# Minibinder substitutions against a Streptomyces DUF4254 domain-containing protein

Target sequence: MPFPRSPELLEPLNRLHANNSRQWDAEDRVRRAGDGQIPAIKREIDELNCRRHELIEQVDRIFDAVWGADQDVPPLTESIGSALDRLSVETLRIMHTEQLVEDDAGAVERVAILRRQRDDLVWSIAVACEDLASGRRRTPRPERMKLYGKPGR

Starting binder: VSFFFFLLDDDDDEDPEAVLRLYLFLYGDEDVEEEVERARESGDLRALKRRYRELDRANFGPP

Predicted structure:
């Protein structure tokens, strides 16, 4: 089986996941930080969040170029980039909860719940992709404002 | 490895079809329906998942 011929999705998705992992670590650190450290860590989180949105948009541009909003069909509820971002975070949530299983009796049940949620999300994204490919749906039209902290304040 | 390597883990997954369809849609260059249907009919969905997991590691390096 040949690997995909175009790296167009592989690189931004890998970068997105790496960025989400770094953001997870930074958010964990800020919860343990002393007051003097908090502003720098929050700036790091803001930068990672901006990069995260840029990577989601990069993925979405690939999908929009092929299945953009030119057809009279219902749109997807959310963009594929947004959904894959949620899946990336879900896999991090599972990984970190699995690390607790031997020391936290409640973690076993939480892992099971998270795995079911991940499986539902994978299924939903797979169906969404098939709907795009069949022409049953199109990518959503962007709402221009995805609100997150503004730089320069 | 890509972030899909961890989704392709065959641990406790009773139905590998959805992750295979998603992976093949995003990264495959073959007809997703034909490849998945063939594997489903042969009872080979888990083997196909393991194969794509190995390909992911081979193409993106170790974790």
């Amino acid at each position: 089986m040949p690997f995909p011929r175009s790296p167009e999705l592989l690189e931004p998705l890998n970068r997105l996941h790496a960025n989400n992992s770094r953001q997870w670590d930074a958010e964990d650190r800020v919860r343990r930080a002393g007051d003097g450290q908090i502003p720098a860590i929050k700036r790091e989180i803001d930068e990672l969040n901006c990069r995260r949105h840029e990577l989601i948009e990069q993925v979405d541009r690939i999908f929009d170029a092929v299945w953009g909003a030119d057809q009279d069909v219902p749109p997807l509820t959310e963009s594929i980039g947004s959904a894959l971002d949620r899946l990336s975070v879900e896999t991090l949530r599972i990984m970190h909860t699995e690390q607790l299983v031997e020391d936290d009796a409640g973690a076993v049940e939480r892992v099971a719940i998270l795995r079911r949620q991940r499986d539902d999300l994978v299924w939903s994204i797979a169906v969404a992709c098939e709907d795009l490919a069949s022409g049953r749906r199109r990518t959503p039209r962007p709402e221009r404002m995805k609100l997150y902290g503004k730089p320069g304040r | 490895v890509s972030f899909f390597f961890f989704l392709l883990d065959d641990d406790d997954d009773e139905d590998p079809e959805a992750v295979l369809r998603l992976y093949l849609f995003l990264y495959g260059d073959e007809d997703v329906e034909e490849e998945v249907e063939r594997a489903r009919e042969s009872g080979d969905l888990r083997a196909l998942k393991r194969r794509y997991r190995e390909l992911d590691r081979a193409n993106f390096g170790p974790p």

All structures and binding outcomes described here were predicted by computation, not measured.

## Design 1: E35M

E35M was expected to be a far weaker binder than the starting design. Binder E35, in helix 3, had no consistent contact with the target, and the methionine variant could not be placed reliably. The contacts did not explain the loss, and the starting design remained the current lead.

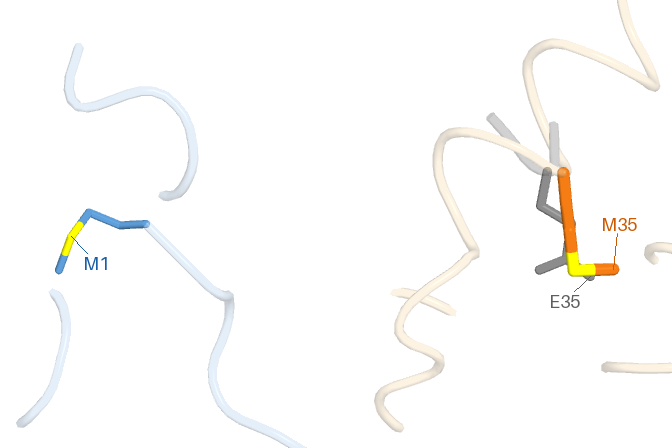
E35M near target M1, with the old side chain in gray, the new one in orange and the target in blue. Dashes in these pictures mark polar contacts in a single prediction; some don't hold up in repeat predictions, and the text doesn't count them.

## Design 2: F25R

F25R was predicted to destabilize the complex severely. In binder helix 2, F25 had rested against target F63, W67 and C129, whereas the arginine variant had no dependable binding mode. This nonpolar patch probably suited an aromatic ring much better than a charged group that is costly to bury.

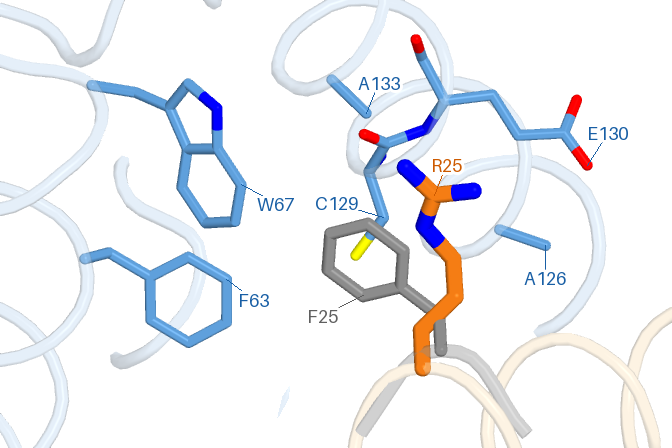
F25R overlaid on the earlier pose, with target F63, W67, A126, C129, E130 and A133.

## Design 3: F4D/L7F

F4D/L7F ranked far lower than the current lead. Both positions lay in binder helix 1, where F4 had grazed target L13 and L84, and L7 had packed against target L87, T91 and R118. The variant's placement was uncertain. Aspartate may have been unwelcome beside the leucines, or phenylalanine too bulky at position 7, but the two effects could not be separated.

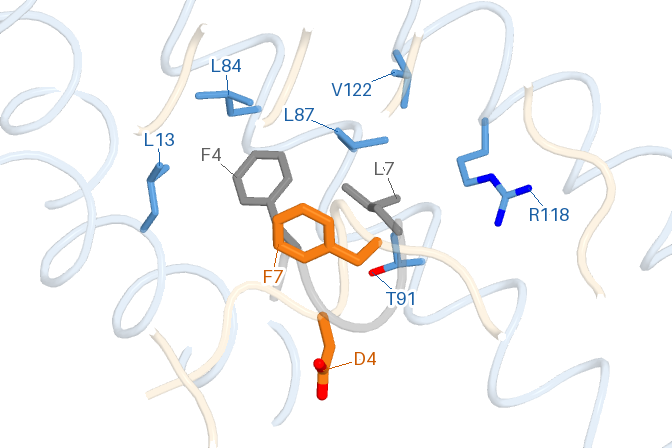
F4D/L7F overlaid on the earlier pose, with target L13, L84, L87, T91, R118 and V122.

## Design 4: L22A

L22A was expected to reduce affinity sharply. Binder L22, in helix 2, had nestled against target V122, I125 and A126, and no convincing complex emerged with alanine. A lone methyl group likely left this hydrophobic surface underfilled.

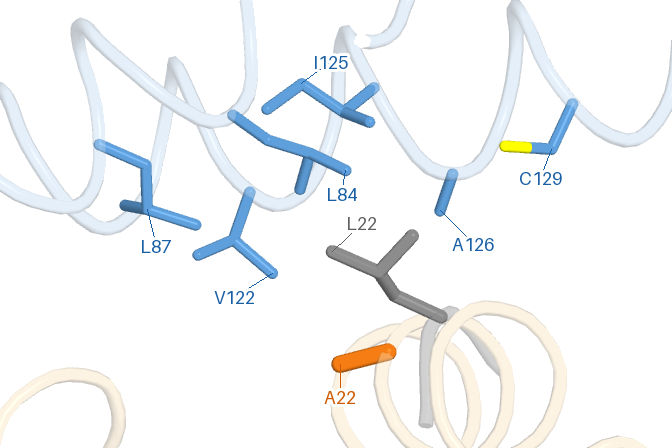
L22A overlaid on the earlier pose, with target L84, L87, V122, I125, A126 and C129.

## Design 5: Y27R

Y27R was computed to be favorable and became the current lead. At the end of binder helix 2, Y27 had contacted target P4, L10 and L13, while R27 kept only L10. However, binder F4 and Y23 now also met target L10, and binder L26 reached target L13.

Arginine can lay its aliphatic stem against a leucine while leaving its charge in water. The benefit may have come from neighboring residues settling closer once the tyrosine ring was gone.

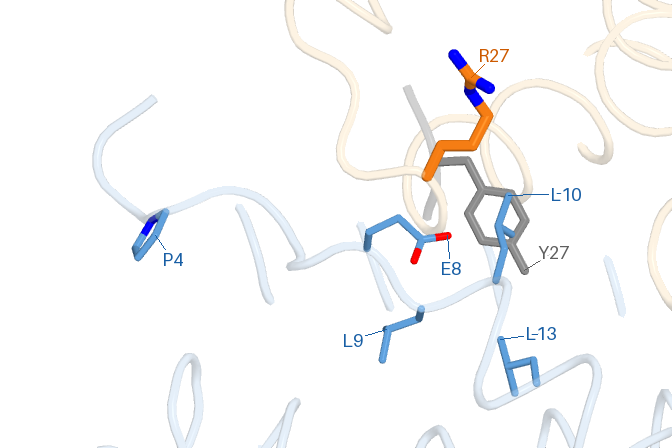
Y27R with target P4, E8, L9, L10 and L13.

## Design 6: L7A/D29P

L7A/D29P was computed to be highly unfavorable relative to the Y27R lead. Binder L7 had leaned on target L87 and R118, while D29, in the loop after helix 2, only brushed target R5. No reliable arrangement was found for the variant. Alanine could have sacrificed hydrophobic packing and proline could have distorted the loop, but neither was tested alone.

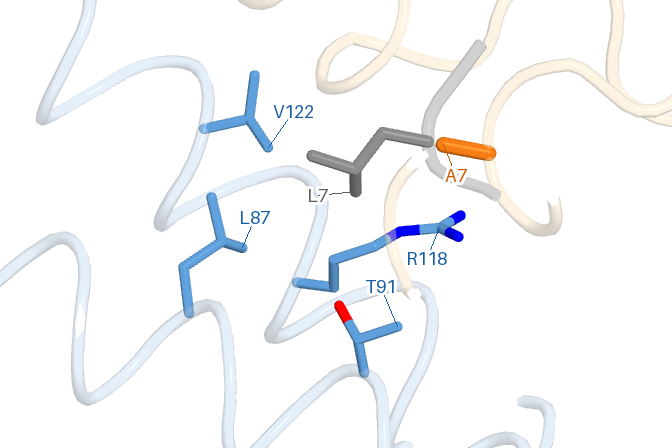
L7A overlaid on the earlier pose, with target L87, T91, R118 and V122.

## Design 7: L22I

L22I was expected to be a weaker binder than the current lead. Isoleucine retained the leucine's contacts with target I125 and A126 and added V122, but the salt bridge between binder R21 and target E130 disappeared. Branching closer to the backbone may have shifted helix 2 enough to cost that neighboring interaction.

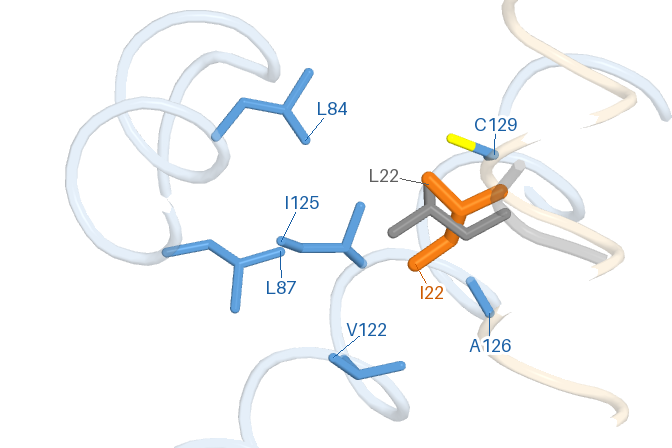
L22I with target L84, L87, V122, I125, A126 and C129.

## Design 8: F4Y/V19K

F4Y/V19K was predicted to destabilize the complex. Binder F4 had touched target L10 and L13, and tyrosine kept only L10. In helix 2, V19 had packed against target V122, whereas K19 formed a salt bridge with target D119 but sat near the like charge of target R118.

Binder F6 picked up target L87, R118 and V122, while binder L7 lost L87 and R118 and binder L22 lost A126. The new salt bridge apparently did not offset the repulsion and rearranged packing, although neither substitution could be blamed individually.

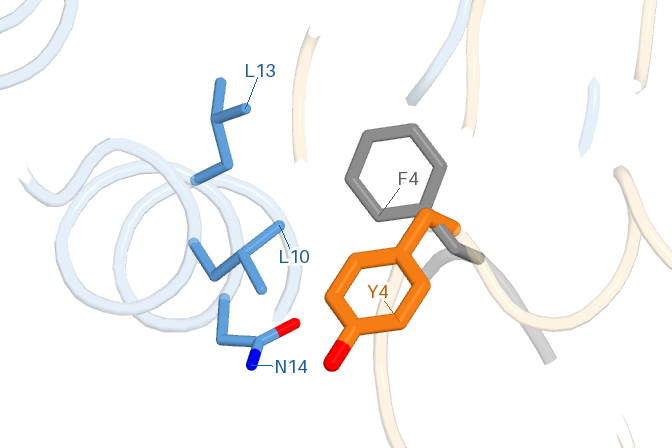
F4Y with target L10, L13 and N14.

## Design 9: N59L

N59L left predicted affinity essentially unchanged, and the current lead was kept. Neither asparagine nor leucine at this position in binder helix 4 made lasting contact with the target, so the added hydrophobicity presumably had nothing to engage.

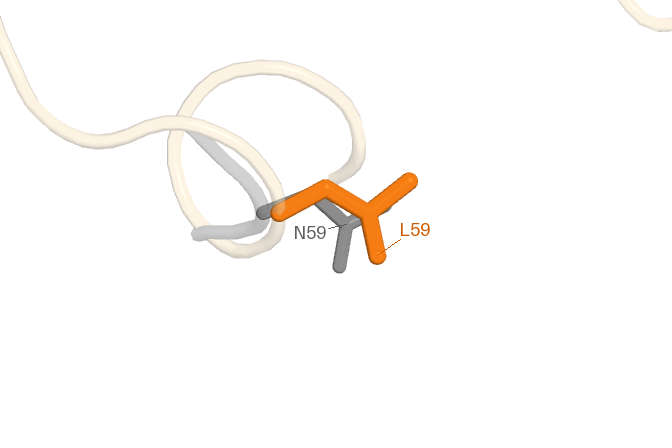
N59L, with no target residue near enough to be shown.

## Design 10: F25Y/L26F

F25Y/L26F was expected to reduce affinity greatly. Binder F25 had occupied the patch of target F63, W67 and C129, and its neighbor L26 had contacted target L9, L13, F63 and L84. The variant lacked a well-defined binding mode. A buried hydroxyl at position 25, or crowding from two enlarged neighbors, could have been responsible.

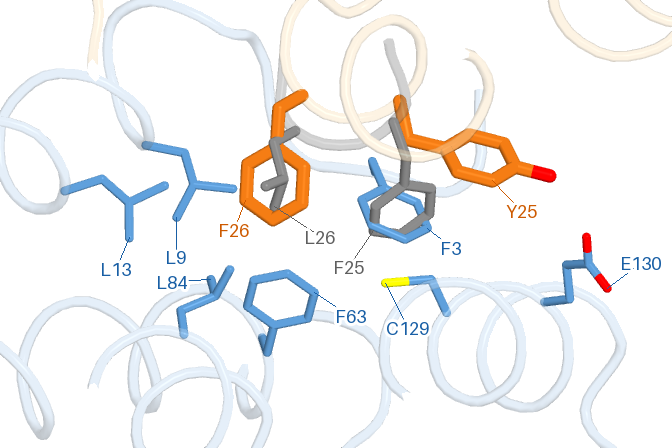
F25Y/L26F with target F3, L9, L13, F63, L84, C129 and E130.

## Design 11: R21Y

With R21Y, the binder ranked far lower. R21, in binder helix 2, had formed a salt bridge with target E130, and the tyrosine variant could not be docked with confidence. A neutral ring cannot replace that charge pairing, which probably helped position the helix.

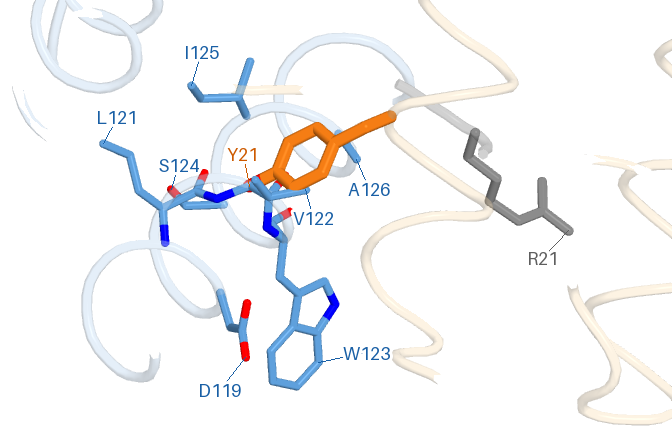
R21Y overlaid on the earlier pose, with target D119, L121, V122, W123, S124, I125 and A126.

## Design 12: S2H/L22I

S2H/L22I was expected to be a much weaker binder than the current lead. Binder S2, in the N-terminal loop, had only skimmed target N14, and L22 had packed against target I125 and A126. The modelled complex was unreliable. Because L22I alone had been less damaging, histidine likely added to the loss, by itself or in combination.

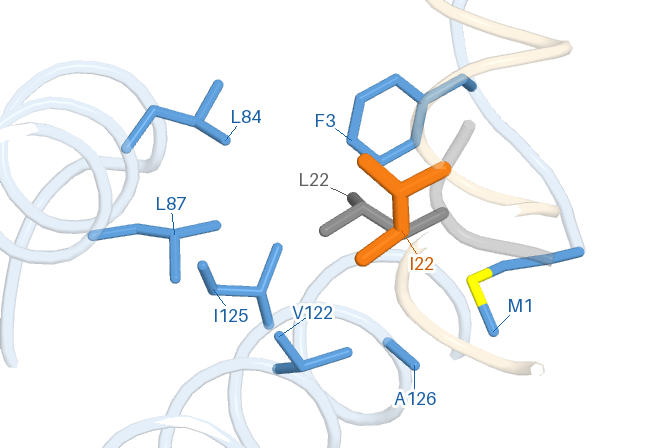
L22I with target M1, F3, L84, L87, V122, I125 and A126.

## Design 13: S2I

S2I was computed to be strongly unfavorable. Serine's marginal contact with target N14 gave way to a variant with no trustworthy placement. So light a contact hardly explained the result, though a bulkier residue might have disturbed the binder's N-terminus.

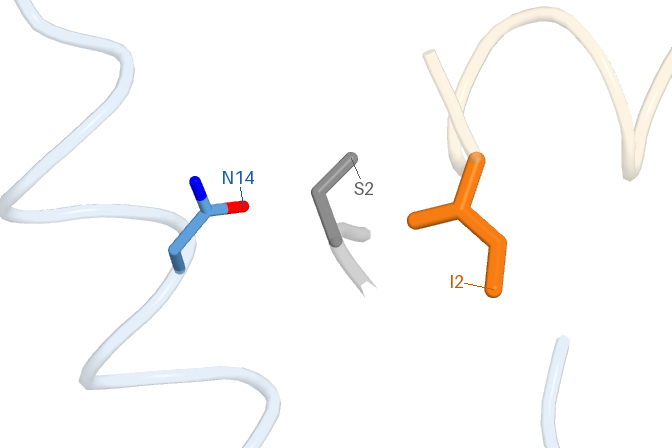
S2I overlaid on the earlier pose, with target N14.

## Design 14: L26F/R27L

L26F/R27L ranked about level with the current lead and was not carried forward. Binder F26 met the same target residues as the leucine had: L9, L13, F63 and L84. Binder position 27 traded target L10 for target F3 and P4, while binder S2 gained contact with target L10 and binder Y23 lost it.

Phenylalanine could therefore be accommodated at position 26, at least beside L27. This cast suspicion on F25Y in design 10 without isolating it.

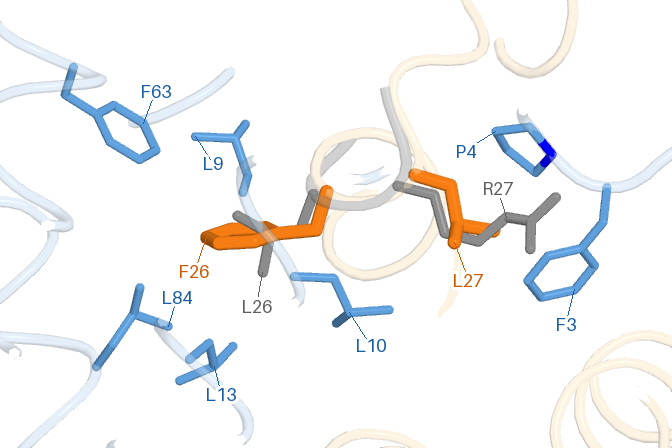
L26F/R27L with target F3, P4, L9, L10, L13, F63 and L84.

## Design 15: L22Y

L22Y was predicted to destabilize the complex greatly. Where binder L22 had fitted against target I125 and A126, tyrosine yielded no credible arrangement. Its long ring and polar tip were probably a poor match for this compact nonpolar site.

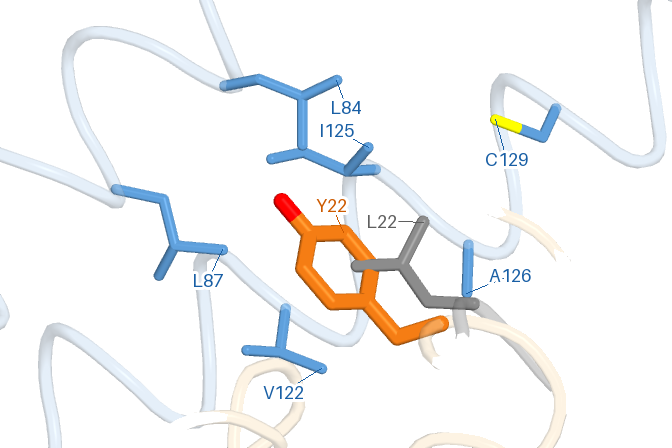
L22Y overlaid on the earlier pose, with target L84, L87, V122, I125, A126 and C129.

## Design 16: L7M/Y23V

L7M/Y23V was expected to reduce affinity drastically. Binder L7 had contacted target L87 and R118, and Y23, in helix 2, had lain against target L10. The variant's position on the target was unresolved. Methionine is more flexible than leucine, and valine is shorter and less helix-friendly than tyrosine, so either could have loosened the packing.

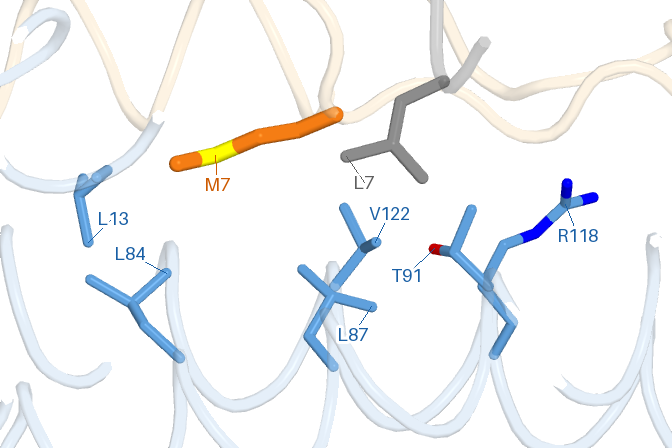
L7M overlaid on the earlier pose, with target L13, L84, L87, T91, R118 and V122.

## Design 17: L22P

L22P ranked far below the current lead. Leucine's packing against target I125 and A126 had no dependable counterpart in the proline variant. Proline lacks both leucine's reach and a backbone amide hydrogen, so it likely underfilled the site and disrupted binder helix 2.

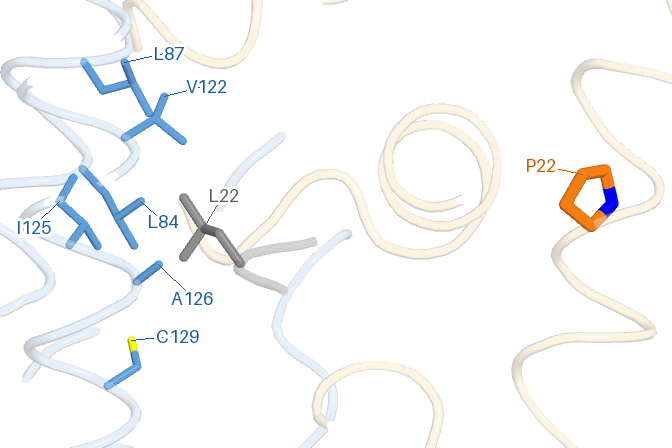
L22P overlaid on the earlier pose, with target L84, L87, V122, I125, A126 and C129.

## Design 18: S2N

S2N was expected to be a weaker binder. Asparagine grazed target N14 just as serine had, but the distant salt bridge from binder R21 to target E130 was lost. Together with the histidine and isoleucine variants, this suggested a preference for a small residue at position 2, for reasons the local contacts did not reveal.

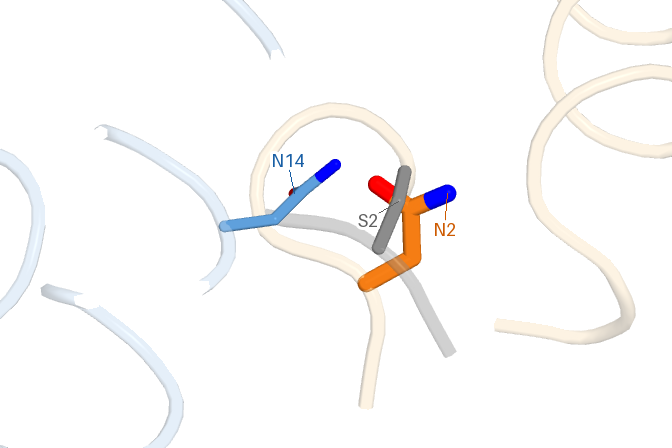
S2N with target N14.

## Design 19: D13S/E41R

D13S/E41R was expected to enhance affinity and became the current lead. Binder position 13, in the loop between helices 1 and 2, lightly touched target D119 both before and after. Position 41, in helix 3, had no persistent target contact with either side chain. Elsewhere, binder F3 gained packing against target L84.

Removing an aspartate near target D119 may have eased repulsion, and both substitutions made an acidic binder less negative. Neither could be credited alone.

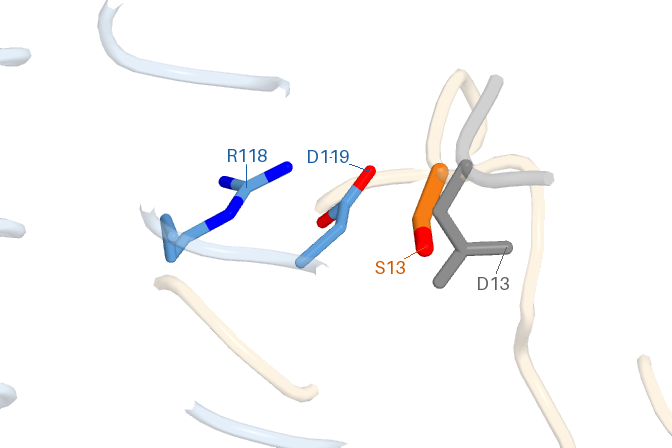
D13S with target R118 and D119.

## Final design

The best design overall carried D13S/Y27R/E41R. It ranked far higher than the starting binder, and its interface was predicted with confidence.

Final sequence: VSFFFFLLDDDDSEDPEAVLRLYLFLRGDEDVEEEVERARRSGDLRALKRRYRELDRANFGPP

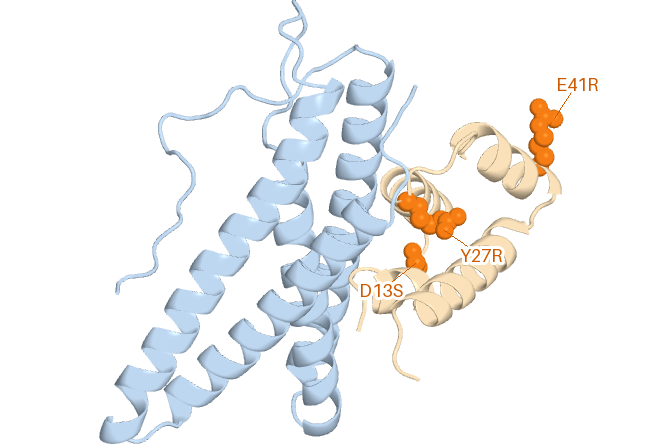
The final complex, with the target in pale blue, the binder in pale orange and the side chains changed from the start as orange spheres.

## What the target wants from a binder

The predictions favored a hydrophobic core supplied by binder helix 2. Leucine was best at position 22, against target I125 and A126, and phenylalanine at 25, against target F63, W67 and C129. Position 26 suited leucine against target L13, F63 and L84, with phenylalanine tolerated alongside R27L. Binder A18 added contact with target W123.

The binder's N-terminal segment extended this surface. Its F3 lay against target L13, N14, H17, L84, L87 and S88, with a backbone hydrogen bond to N14, while its F6 met target M95. Binder L7 covered target L87, T91, R118 and V122, and every design replacing it ranked far lower, though always with a second substitution. Binder F4, Y23, R27 and F60 gathered around target L10, where arginine was preferred to tyrosine at position 27.

Complementary charges bordered the core, pairing binder R21 with target E130, binder D10 with target R115 and R118, and binder E30 with target R5. Of these, only R21 was substituted, and every design reported to lose its salt bridge ranked lower. Binder S13 and R41 were favored as a pair.

The predictions argued against reshaping binder L22, placing a charge at 25, replacing R21 with a neutral ring or enlarging S2. They also gave no support to adding hydrophobic residues away from the interface, which was neutral at binder position 59 and strongly unfavorable at 35.